# Fitting a nanobody to the HigA antidote protein

A phenylalanine on a target helix anchored the nonpolar side of this binding site, and a run of acidic residues on another helix lined the polar side. The target was a bacterial HigA family addiction module antidote protein, and the binder was a 123-residue nanobody.

Target sequence: MARTPIHPGEILADELEETGLSAKKLADMIDVPPNRLYQIIAGKRSMTADTALRLGQYFGMAADFWMNLQTAYELDLARQQNGKAIQRIPKRSETAEPRPAA

Starting nanobody: EVQLVESGGGLVQPGGSLRLSCAASGFDIKYAYLSWVRQAPGKGLEWIGRITPLGTTSYNPSLESLVTISRDNSKNTLYLQMNSLRAEDTATYYCARLRRLSRSADEFDADYWGQGTTVTVSS

The predicted pose of the binder on its target:
């Protein structure tokens, strides 16, 4: 069974559960509408740079932590959905014309 | 391939302290849920604690005052600091990567385990 891609909202939800912090209170702390966080936690909204910067400030992590999770999620999802079609694309080295000797 | 290799075990006197290491390869511990588990001779597995990708630790309440979990992401290594060791802390200590995120009821649901390192507390 293929592994379900991990949305950064799952990591956020896990952390809120571990610390006992509500998503509503976190939204207040980082000054965003609560629905933005609810949708990210539910996997229905992407982790954007603005949200990543705000969470990074709050948790003491670099914003690239959250952006890297979003990138990994999008790549995993795309590989799972379209991987065979993508693997059929020839590599540049397989299609390049040989260069003449100088 | 994923590997977890524990080290730092050995013989220690009661009241002593010991720090165990778990060197990870094949994945970046920065994005992983990791745990420590131990098994005393002839006993079942006992969960010690876990650490989240954000560095938040949770512990077995019976051990919380005696252990500290930490990690060094730049060395890809997980640590277990144990203090005030007693004879009942004699066990093989394992690190593990958890299969599921934030599954506190499934503390032993790991997809990779280390080989273990043995700690003997004896006078």
């Amino acid at each position: 069974m293929a592994r379900t891609p991990i949305h950064p909202g799952e990591i956020l939800a896990d952390e809120l559960e571990e610390t006992g912090l509500s998503a509503k209170k976190l939204a207040d702390m980082i000054d965003v509408p609560p629905n933005r966080l609810y949708q990210i936690i539910a996997g229905k909204r992407s982790m954007t740079a603005d949200t990543a910067l705000r969470l990074g400030q709050y948790f003491g992590m670099a914003a690239d932590f959250w952006m890297n999770l979003q990138t990994a999620y999008e790549l995993d999802l795309a590989r799972q959905q379209n991987g065979k079609a993508i693997q059929r694309i020839p590599k540049r080295s397989e299609t390049a014309e040989p260069r003449p000797a100088a | 391939e994923v590997q977890l290799v524990e080290s730092g075990g050995g013989l220690v006197q009661p009241g002593g302290s010991l720090r165990l290491s778990c060197a990870a390869s094949g994945f970046d511990i920065k994005y992983a849920y990791l745990s420590w588990v131990r098994q005393a001779p002839g006993k079942g597995l006992e969960w010690i604690g876990r650490i989240t990708p954000l560095g938040t630790t949770s512990y077995n309440p019976s051990l919380e005052s005696l252990v500290t979990i930490s990690r060094d992401n730049s060395k890809n290594t997980l640590y277990l600091q144990m203090n005030s060791l007693r004879a009942e802390d004699t066990a093989t200590y394992y690190c593990a990567r958890l299969r599921r995120l934030s599954r506190s009821a499934d503390e032993f649901d790991a997809d990779y385990w280390g080989q273990g390192t043995t700690v003997t507390v004896s006078s």

Every structure here was computer-generated, and every effect on binding was predicted from those structures rather than measured. A script made each trial's edits on the best design so far, called the parent. Numbering runs sequentially along each chain, without an antibody scheme.

At the start, binder Lys30 and Tyr31 in the CDR1 loop joined Pro53 and Leu54 in CDR2 around that phenylalanine, target Phe65. Other binder residues met the acidic helix at target Asp14, Glu15 and Glu18.

## CDR1 and the Phe65 patch

Trial 1 combined p.Tyr31Ser and p.Ser58Gly, and the predicted verdict was strongly detrimental. Binder Tyr31 had rested against target Phe65, Asn68 and Leu69 and hydrogen-bonded to Asn68, while binder Ser58 had hydrogen-bonded to target Glu18. The edits removed the groups responsible, but the variant could not be placed reliably on the target, and neither edit could be blamed alone.

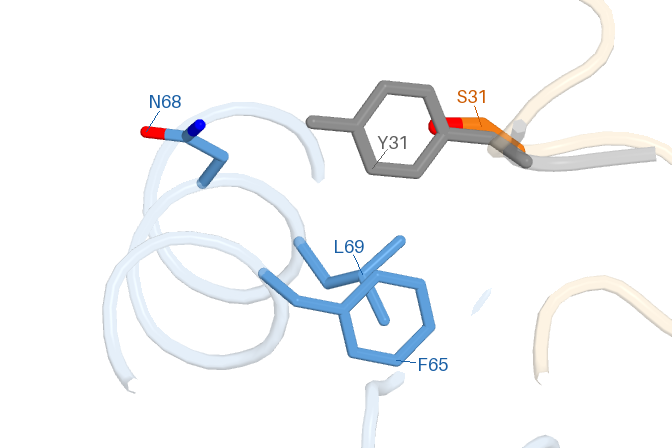
The p.Tyr31Ser edit, with the old side chain in gray, the new one in orange, and target Phe65, Asn68 and Leu69 in blue. The close-ups each come from a single predicted structure, whose polar contacts are dashed; a bond that most other predictions lack is treated as absent in the text.

With p.Lys30Ile in place, the trial 2 binder was predicted to outperform the parent. Lysine had touched target Phe65, whereas isoleucine reached both Phe65 and Met61. A branched hydrocarbon probably suited these greasy neighbours better than a flexible, charged chain. The edit was carried forward.

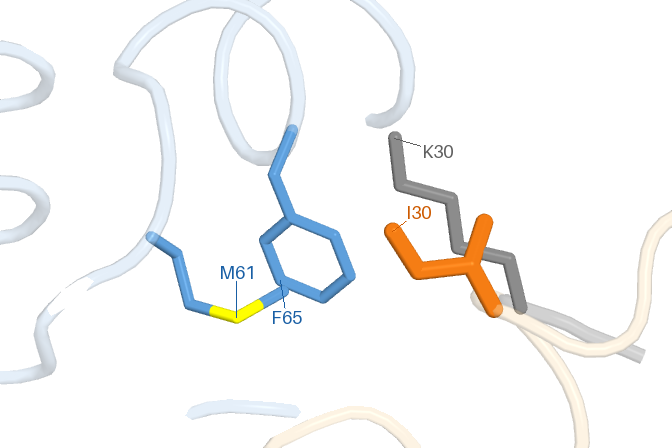
The p.Lys30Ile edit beside target Met61 and Phe65.

The short version for trial 3, p.Tyr31Leu: much worse predicted binding. Leucine still met target Leu69 but gave up tyrosine's contact with Phe65 and its hydrogen bond to Asn68. Being hydrophobic was apparently not enough here.

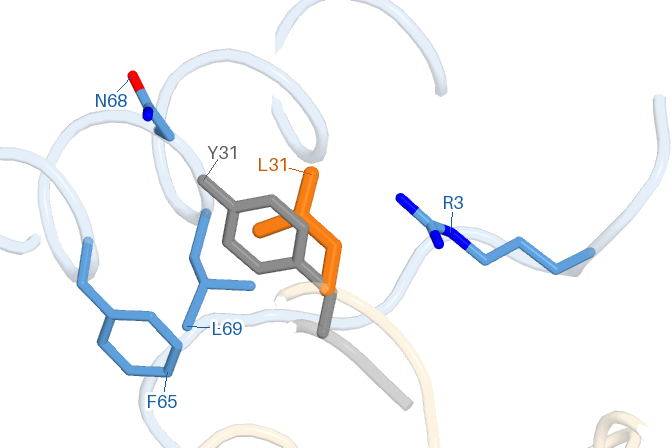
The p.Tyr31Leu edit with target Arg3, Phe65, Asn68 and Leu69.

Trial 4 tested p.Tyr31Gln, and the computed effect was severely harmful. Glutamine can form hydrogen bonds, yet it too kept only the contact with target Leu69, suggesting that tyrosine's rigid ring both covered Phe65 and aimed its hydroxyl at Asn68. Elsewhere, binder Arg97 came near the similarly charged target Arg3, and binder Thr52 lost contact with target Glu18.

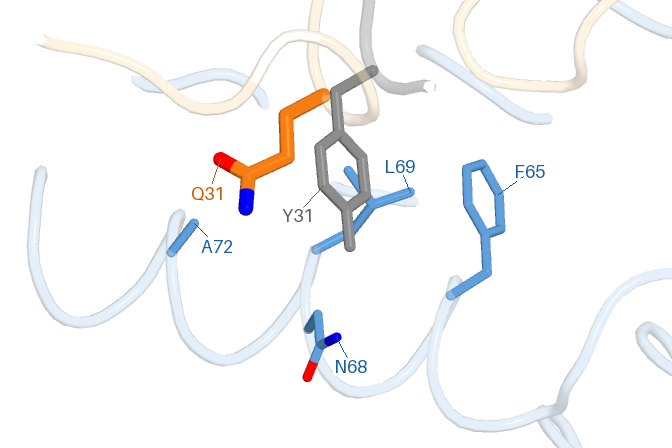
The p.Tyr31Gln edit with target Phe65, Asn68, Leu69 and Ala72.

## The periphery and the Glu18 edge

Carrying p.Glu107Arg in CDR3, the trial 5 binder roughly matched the parent in the prediction. Neither side chain made a lasting contact with the target, which may be why reversing the charge mattered so little, although binder Thr52 again came away from target Glu18. The edit was not kept.

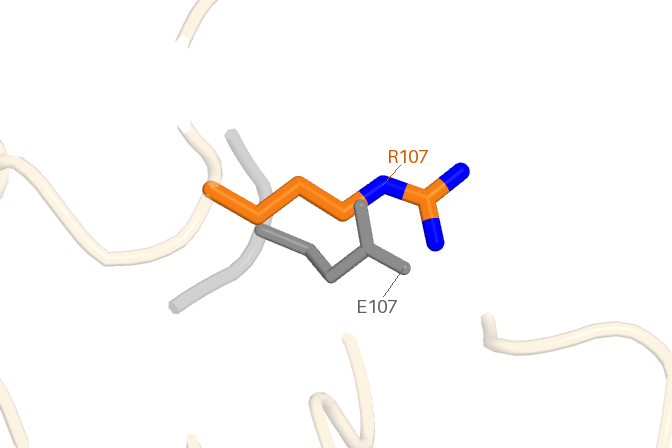
The p.Glu107Arg edit, with no target residue near enough to draw.

For trial 6, p.Tyr31Thr with p.Ser58Arg, the forecast was far weaker binding. Arg58 replaced serine's hydrogen bond to target Glu18 with a salt bridge and a bond to its backbone. Thr31, however, held none of tyrosine's contacts. That loss plausibly outweighed the new charge pair, though the edits were not separated.

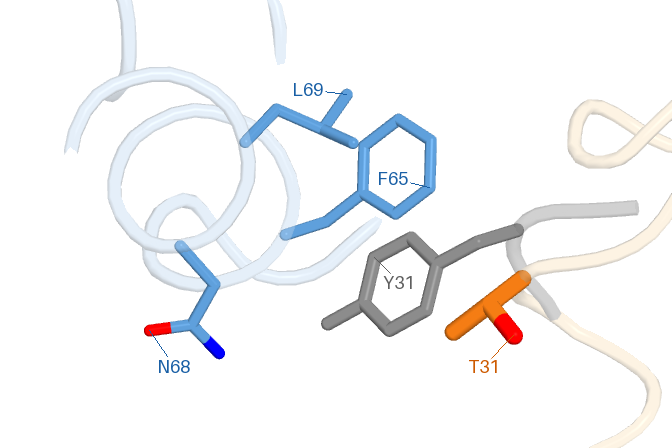
The p.Tyr31Thr edit with target Phe65, Asn68 and Leu69.

Trial 7 made p.Ser58Lys, and the predicted verdict was detrimental. Lysine only grazed target Glu18, where serine had made a hydrogen bond, so opposite charges did not guarantee a salt bridge. Binder Thr52 also lost its Glu18 contact, and binder Arg97 approached target Arg3.

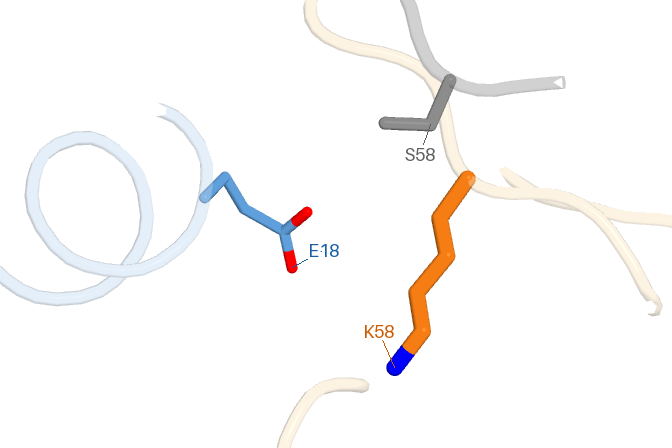
The p.Ser58Lys edit near target Glu18.

## The hydrophobic pocket and its flanks

With p.Leu54Phe and p.Arg100His in place, the trial 8 binder was predicted to fall far below the parent. Binder Leu54 had nestled among target Glu15, Phe59, Met61, Phe65 and Trp66, and phenylalanine kept those neighbours while adding Ile11. In CDR3, His100 retained arginine's contact with target Ile6, also reached Ile11, and removed a positive charge near Arg3.

Binder Ser102 and Arg103 gained hydrogen bonds too, but CDR1 suffered: Ile30 left target Phe65, Tyr31 left target Leu69, and Tyr33 lost its bond to target Asp14. The new contacts may have come at the cost of seating that loop properly, with neither edit identifiable as the cause.

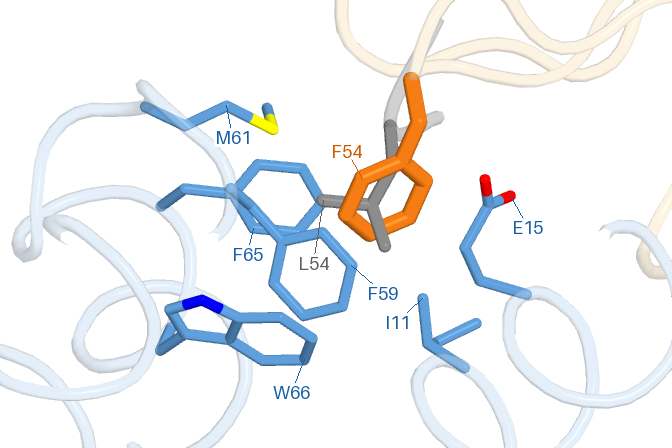
The p.Leu54Phe edit among target Ile11, Glu15, Phe59, Met61, Phe65 and Trp66.

The short version for trial 9, p.Arg50Asn with p.Arg103Asn: worse expected binding. Binder Arg50 had formed a salt bridge with target Glu18, while binder Arg103 had bridged to target Glu17 and leaned against Glu18. Asn50 found no stable partner, Asn103 merely brushed Glu18, and the binder shifted. Short, neutral side chains probably lacked the reach and charge for this acidic stretch.

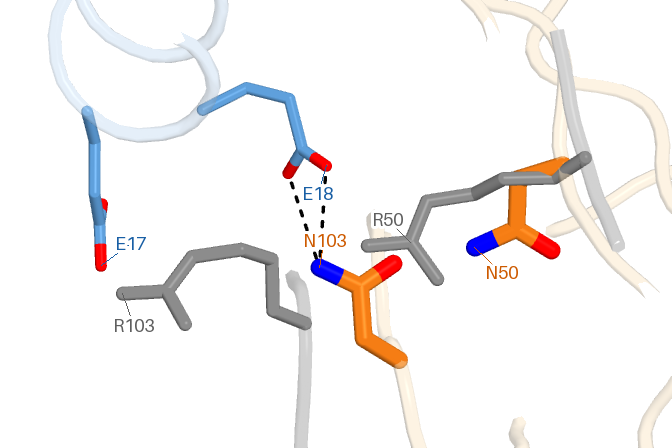
The p.Arg103Asn and p.Arg50Asn edits with target Glu17 and Glu18.

Trial 10 tested p.Tyr31Asp, and the modelled effect was strongly detrimental. Aspartate hardly reached target Phe65 and Leu69, and the bond to Asn68 disappeared. A small, charged group that prefers water was presumably a poor substitute for a ring on this largely nonpolar surface.

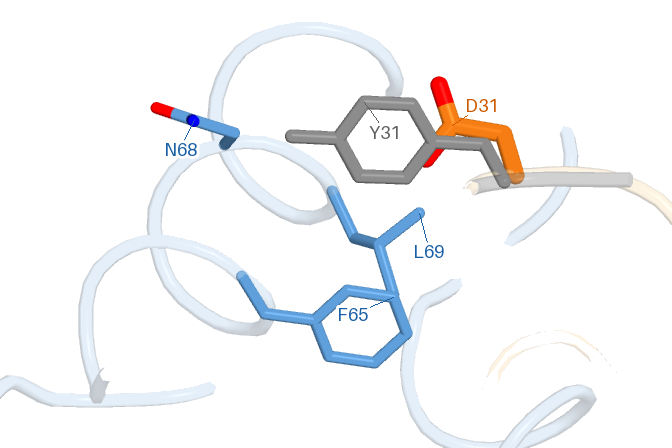
The p.Tyr31Asp edit with target Phe65, Asn68 and Leu69.

## CDR3 near Glu10, CDR1 near Met61

With p.Ser102Arg and p.Arg103Tyr, the trial 11 binder was predicted to beat the parent. Ser102 had lacked a consistent partner, whereas Arg102 lay against target Glu10. Tyr103 surrendered arginine's contacts with target Glu17 and Glu18, salt bridge included, and binder Arg99 came near the positive target Arg3. Moving a positive charge toward Glu10 may have helped, but the contacts did not fully explain the gain. Both edits entered the parent.

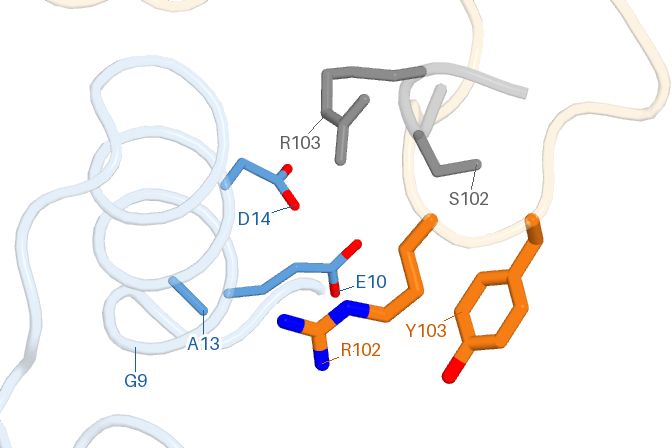
The p.Arg103Tyr and p.Ser102Arg edits, with the old binder laid onto the new pose, near target Gly9, Glu10, Ala13 and Asp14.

For trial 12, p.Ile30Trp, the prediction was weaker binding. Tryptophan touched target Met61 and Phe65 just as isoleucine had, and binder Leu54 picked up a contact with Met61. The contacts left the decline unexplained, though the bulky ring may have fitted less comfortably.

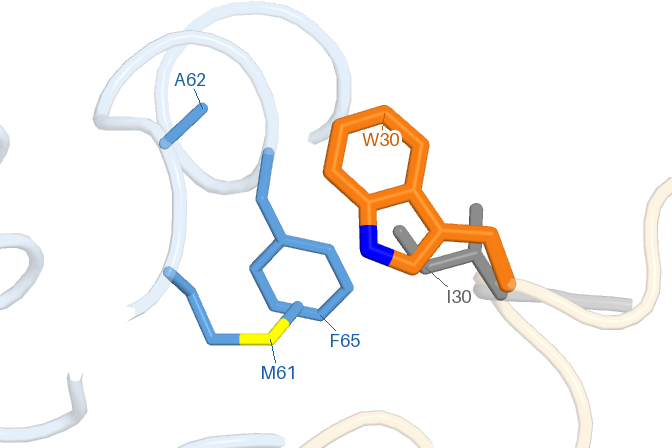
The p.Ile30Trp edit with target Met61, Ala62 and Phe65.

Trial 13 made p.Arg100His alone, and the computed verdict was detrimental. In this parent, binder Arg100 hydrogen-bonded to the backbone of target Thr4, lay along Ile6 and formed a salt bridge with Glu10. Histidine sustained none of this, probably because it is shorter and mostly neutral. Binder Arg99 moved away from target Arg3, but that did not make up the difference.

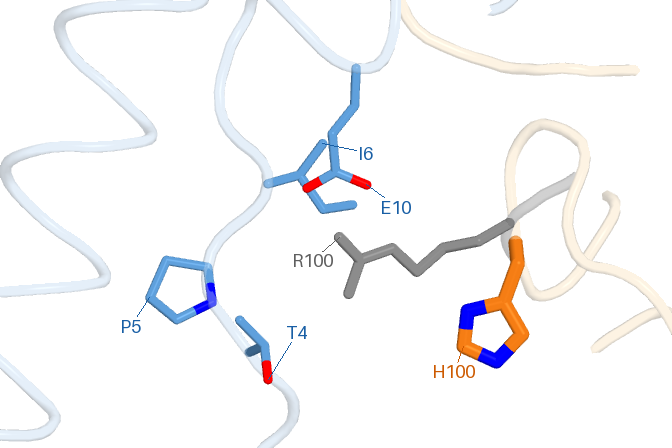
The p.Arg100His edit with target Thr4, Pro5, Ile6 and Glu10.

## CDR2 and the acidic helix

With p.Thr52Tyr in place, the trial 14 binder outperformed the parent in the prediction. Threonine had hydrogen-bonded to target Glu15 and touched Glu18. Tyrosine spanned Asp14 and Glu18 and hydrogen-bonded to the latter. Binder Arg50 lost its salt bridge to Glu18, while binder Arg100 settled against target Glu10. A broad ring tipped with a hydrogen-bond donor seemed to suit this helix face, and the edit was kept.

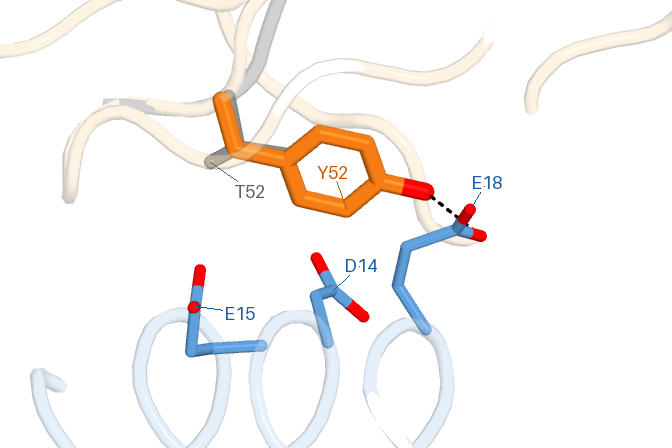
The p.Thr52Tyr edit with target Asp14, Glu15 and Glu18.

The short version for trial 15, p.Leu54Tyr: much poorer predicted binding. Leucine had occupied the pocket formed by target Glu15, Phe59, Phe65 and Trp66. The binder now docked differently, with Tyr54 against target Ile6, Ala72 and Asp76, hydrogen-bonding to Asp76 and the Ile6 backbone. The pocket probably could not accommodate a larger ring with a polar tip.

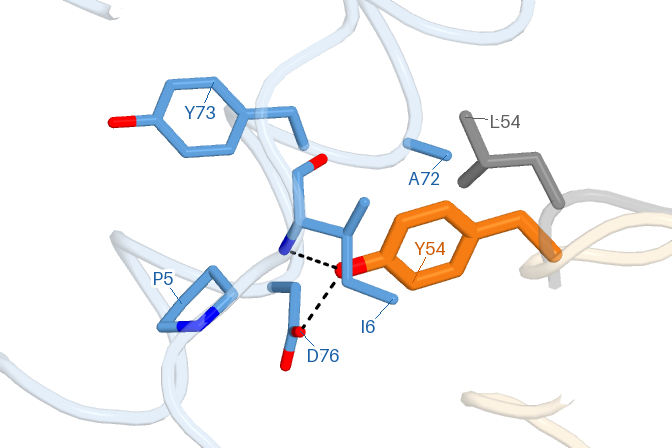
The p.Leu54Tyr edit, with the old binder laid onto the new pose, near target Pro5, Ile6, Ala72, Tyr73 and Asp76.

Trial 16 tested p.Ser58Tyr, and the predicted effect was heavily detrimental. Serine's hydrogen bond to target Glu18 gave way to a glancing contact. Binder Thr56 also parted from target Thr19, and binder Leu101 from target Asp14, suggesting that the added bulk disturbed the fit along the helix.

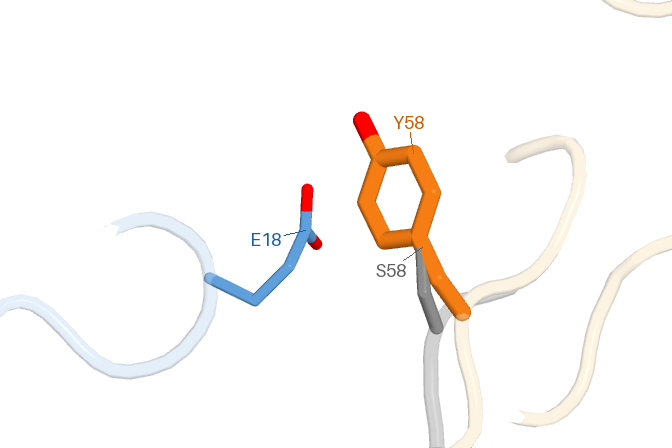
The p.Ser58Tyr edit near target Glu18.

Carrying p.Arg102Glu in CDR3, the trial 17 binder was expected to underperform the parent. Arg102 had by now formed a salt bridge with target Glu10, and glutamate put a negative charge beside it instead. Binder Arg100 also lost its packing against Glu10 and a hydrogen bond to the backbone of target Pro5. Repulsion was the likely cause.

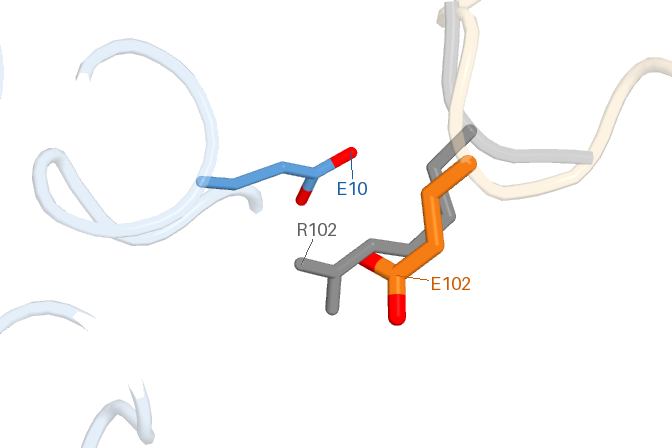
The p.Arg102Glu edit near target Glu10.

For trial 18, p.Ser58Lys on the current parent, the forecast was essentially no change in binding. Lysine again lost serine's hydrogen bond, but this time it rested against target Glu18. That fuller contact, perhaps helped by binder Tyr52, could explain why the edit cost less than in trial 7. The parent kept its serine.

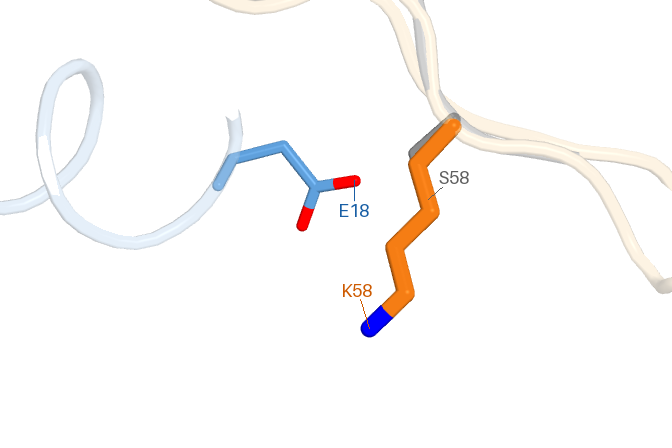
The p.Ser58Lys edit beside target Glu18.

## The whole interface

The best design came from trial 14 and carried p.Lys30Ile, p.Thr52Tyr, p.Ser102Arg and p.Arg103Tyr. It was predicted to bind far better than the starting nanobody, and its interface was modelled with confidence.

Final nanobody: EVQLVESGGGLVQPGGSLRLSCAASGFDIIYAYLSWVRQAPGKGLEWIGRIYPLGTTSYNPSLESLVTISRDNSKNTLYLQMNSLRAEDTATYYCARLRRLRYSADEFDADYWGQGTTVTVSS

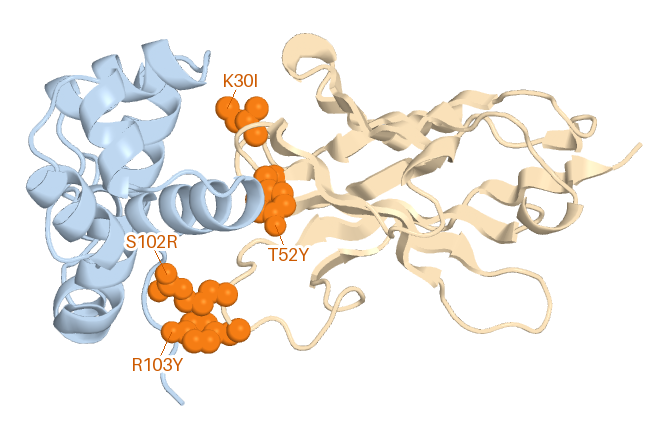
The final complex, with the target in pale blue, the binder in pale orange, and side chains that differ from the start as orange spheres.

Around target Phe65, the predictions favored isoleucine at binder position 30, tyrosine at 31 and leucine at 54. Tyr31 combined an aromatic surface with a hydrogen bond to target Asn68, and every variant lacking it fared far worse. Binder Tyr33, Pro53, Thr56 and Leu101 also formed part of the interface but were never edited.

Along the acidic helix, they favored hydrogen-bond donors and well-placed positive charge: binder Tyr52 and Ser58 facing target Glu18, and binder Arg100 and Arg102 facing target Glu10. Binder Tyr103 made no steady contact and was never tested alone.

The predictions argued against large aromatic rings at binder positions 30, 54 and 58, histidine at 100 and an acid at 102. Adding positive charge at 58 or 107 brought no gain, so even on this acidic surface, charge appeared useful only where it fitted the local geometry.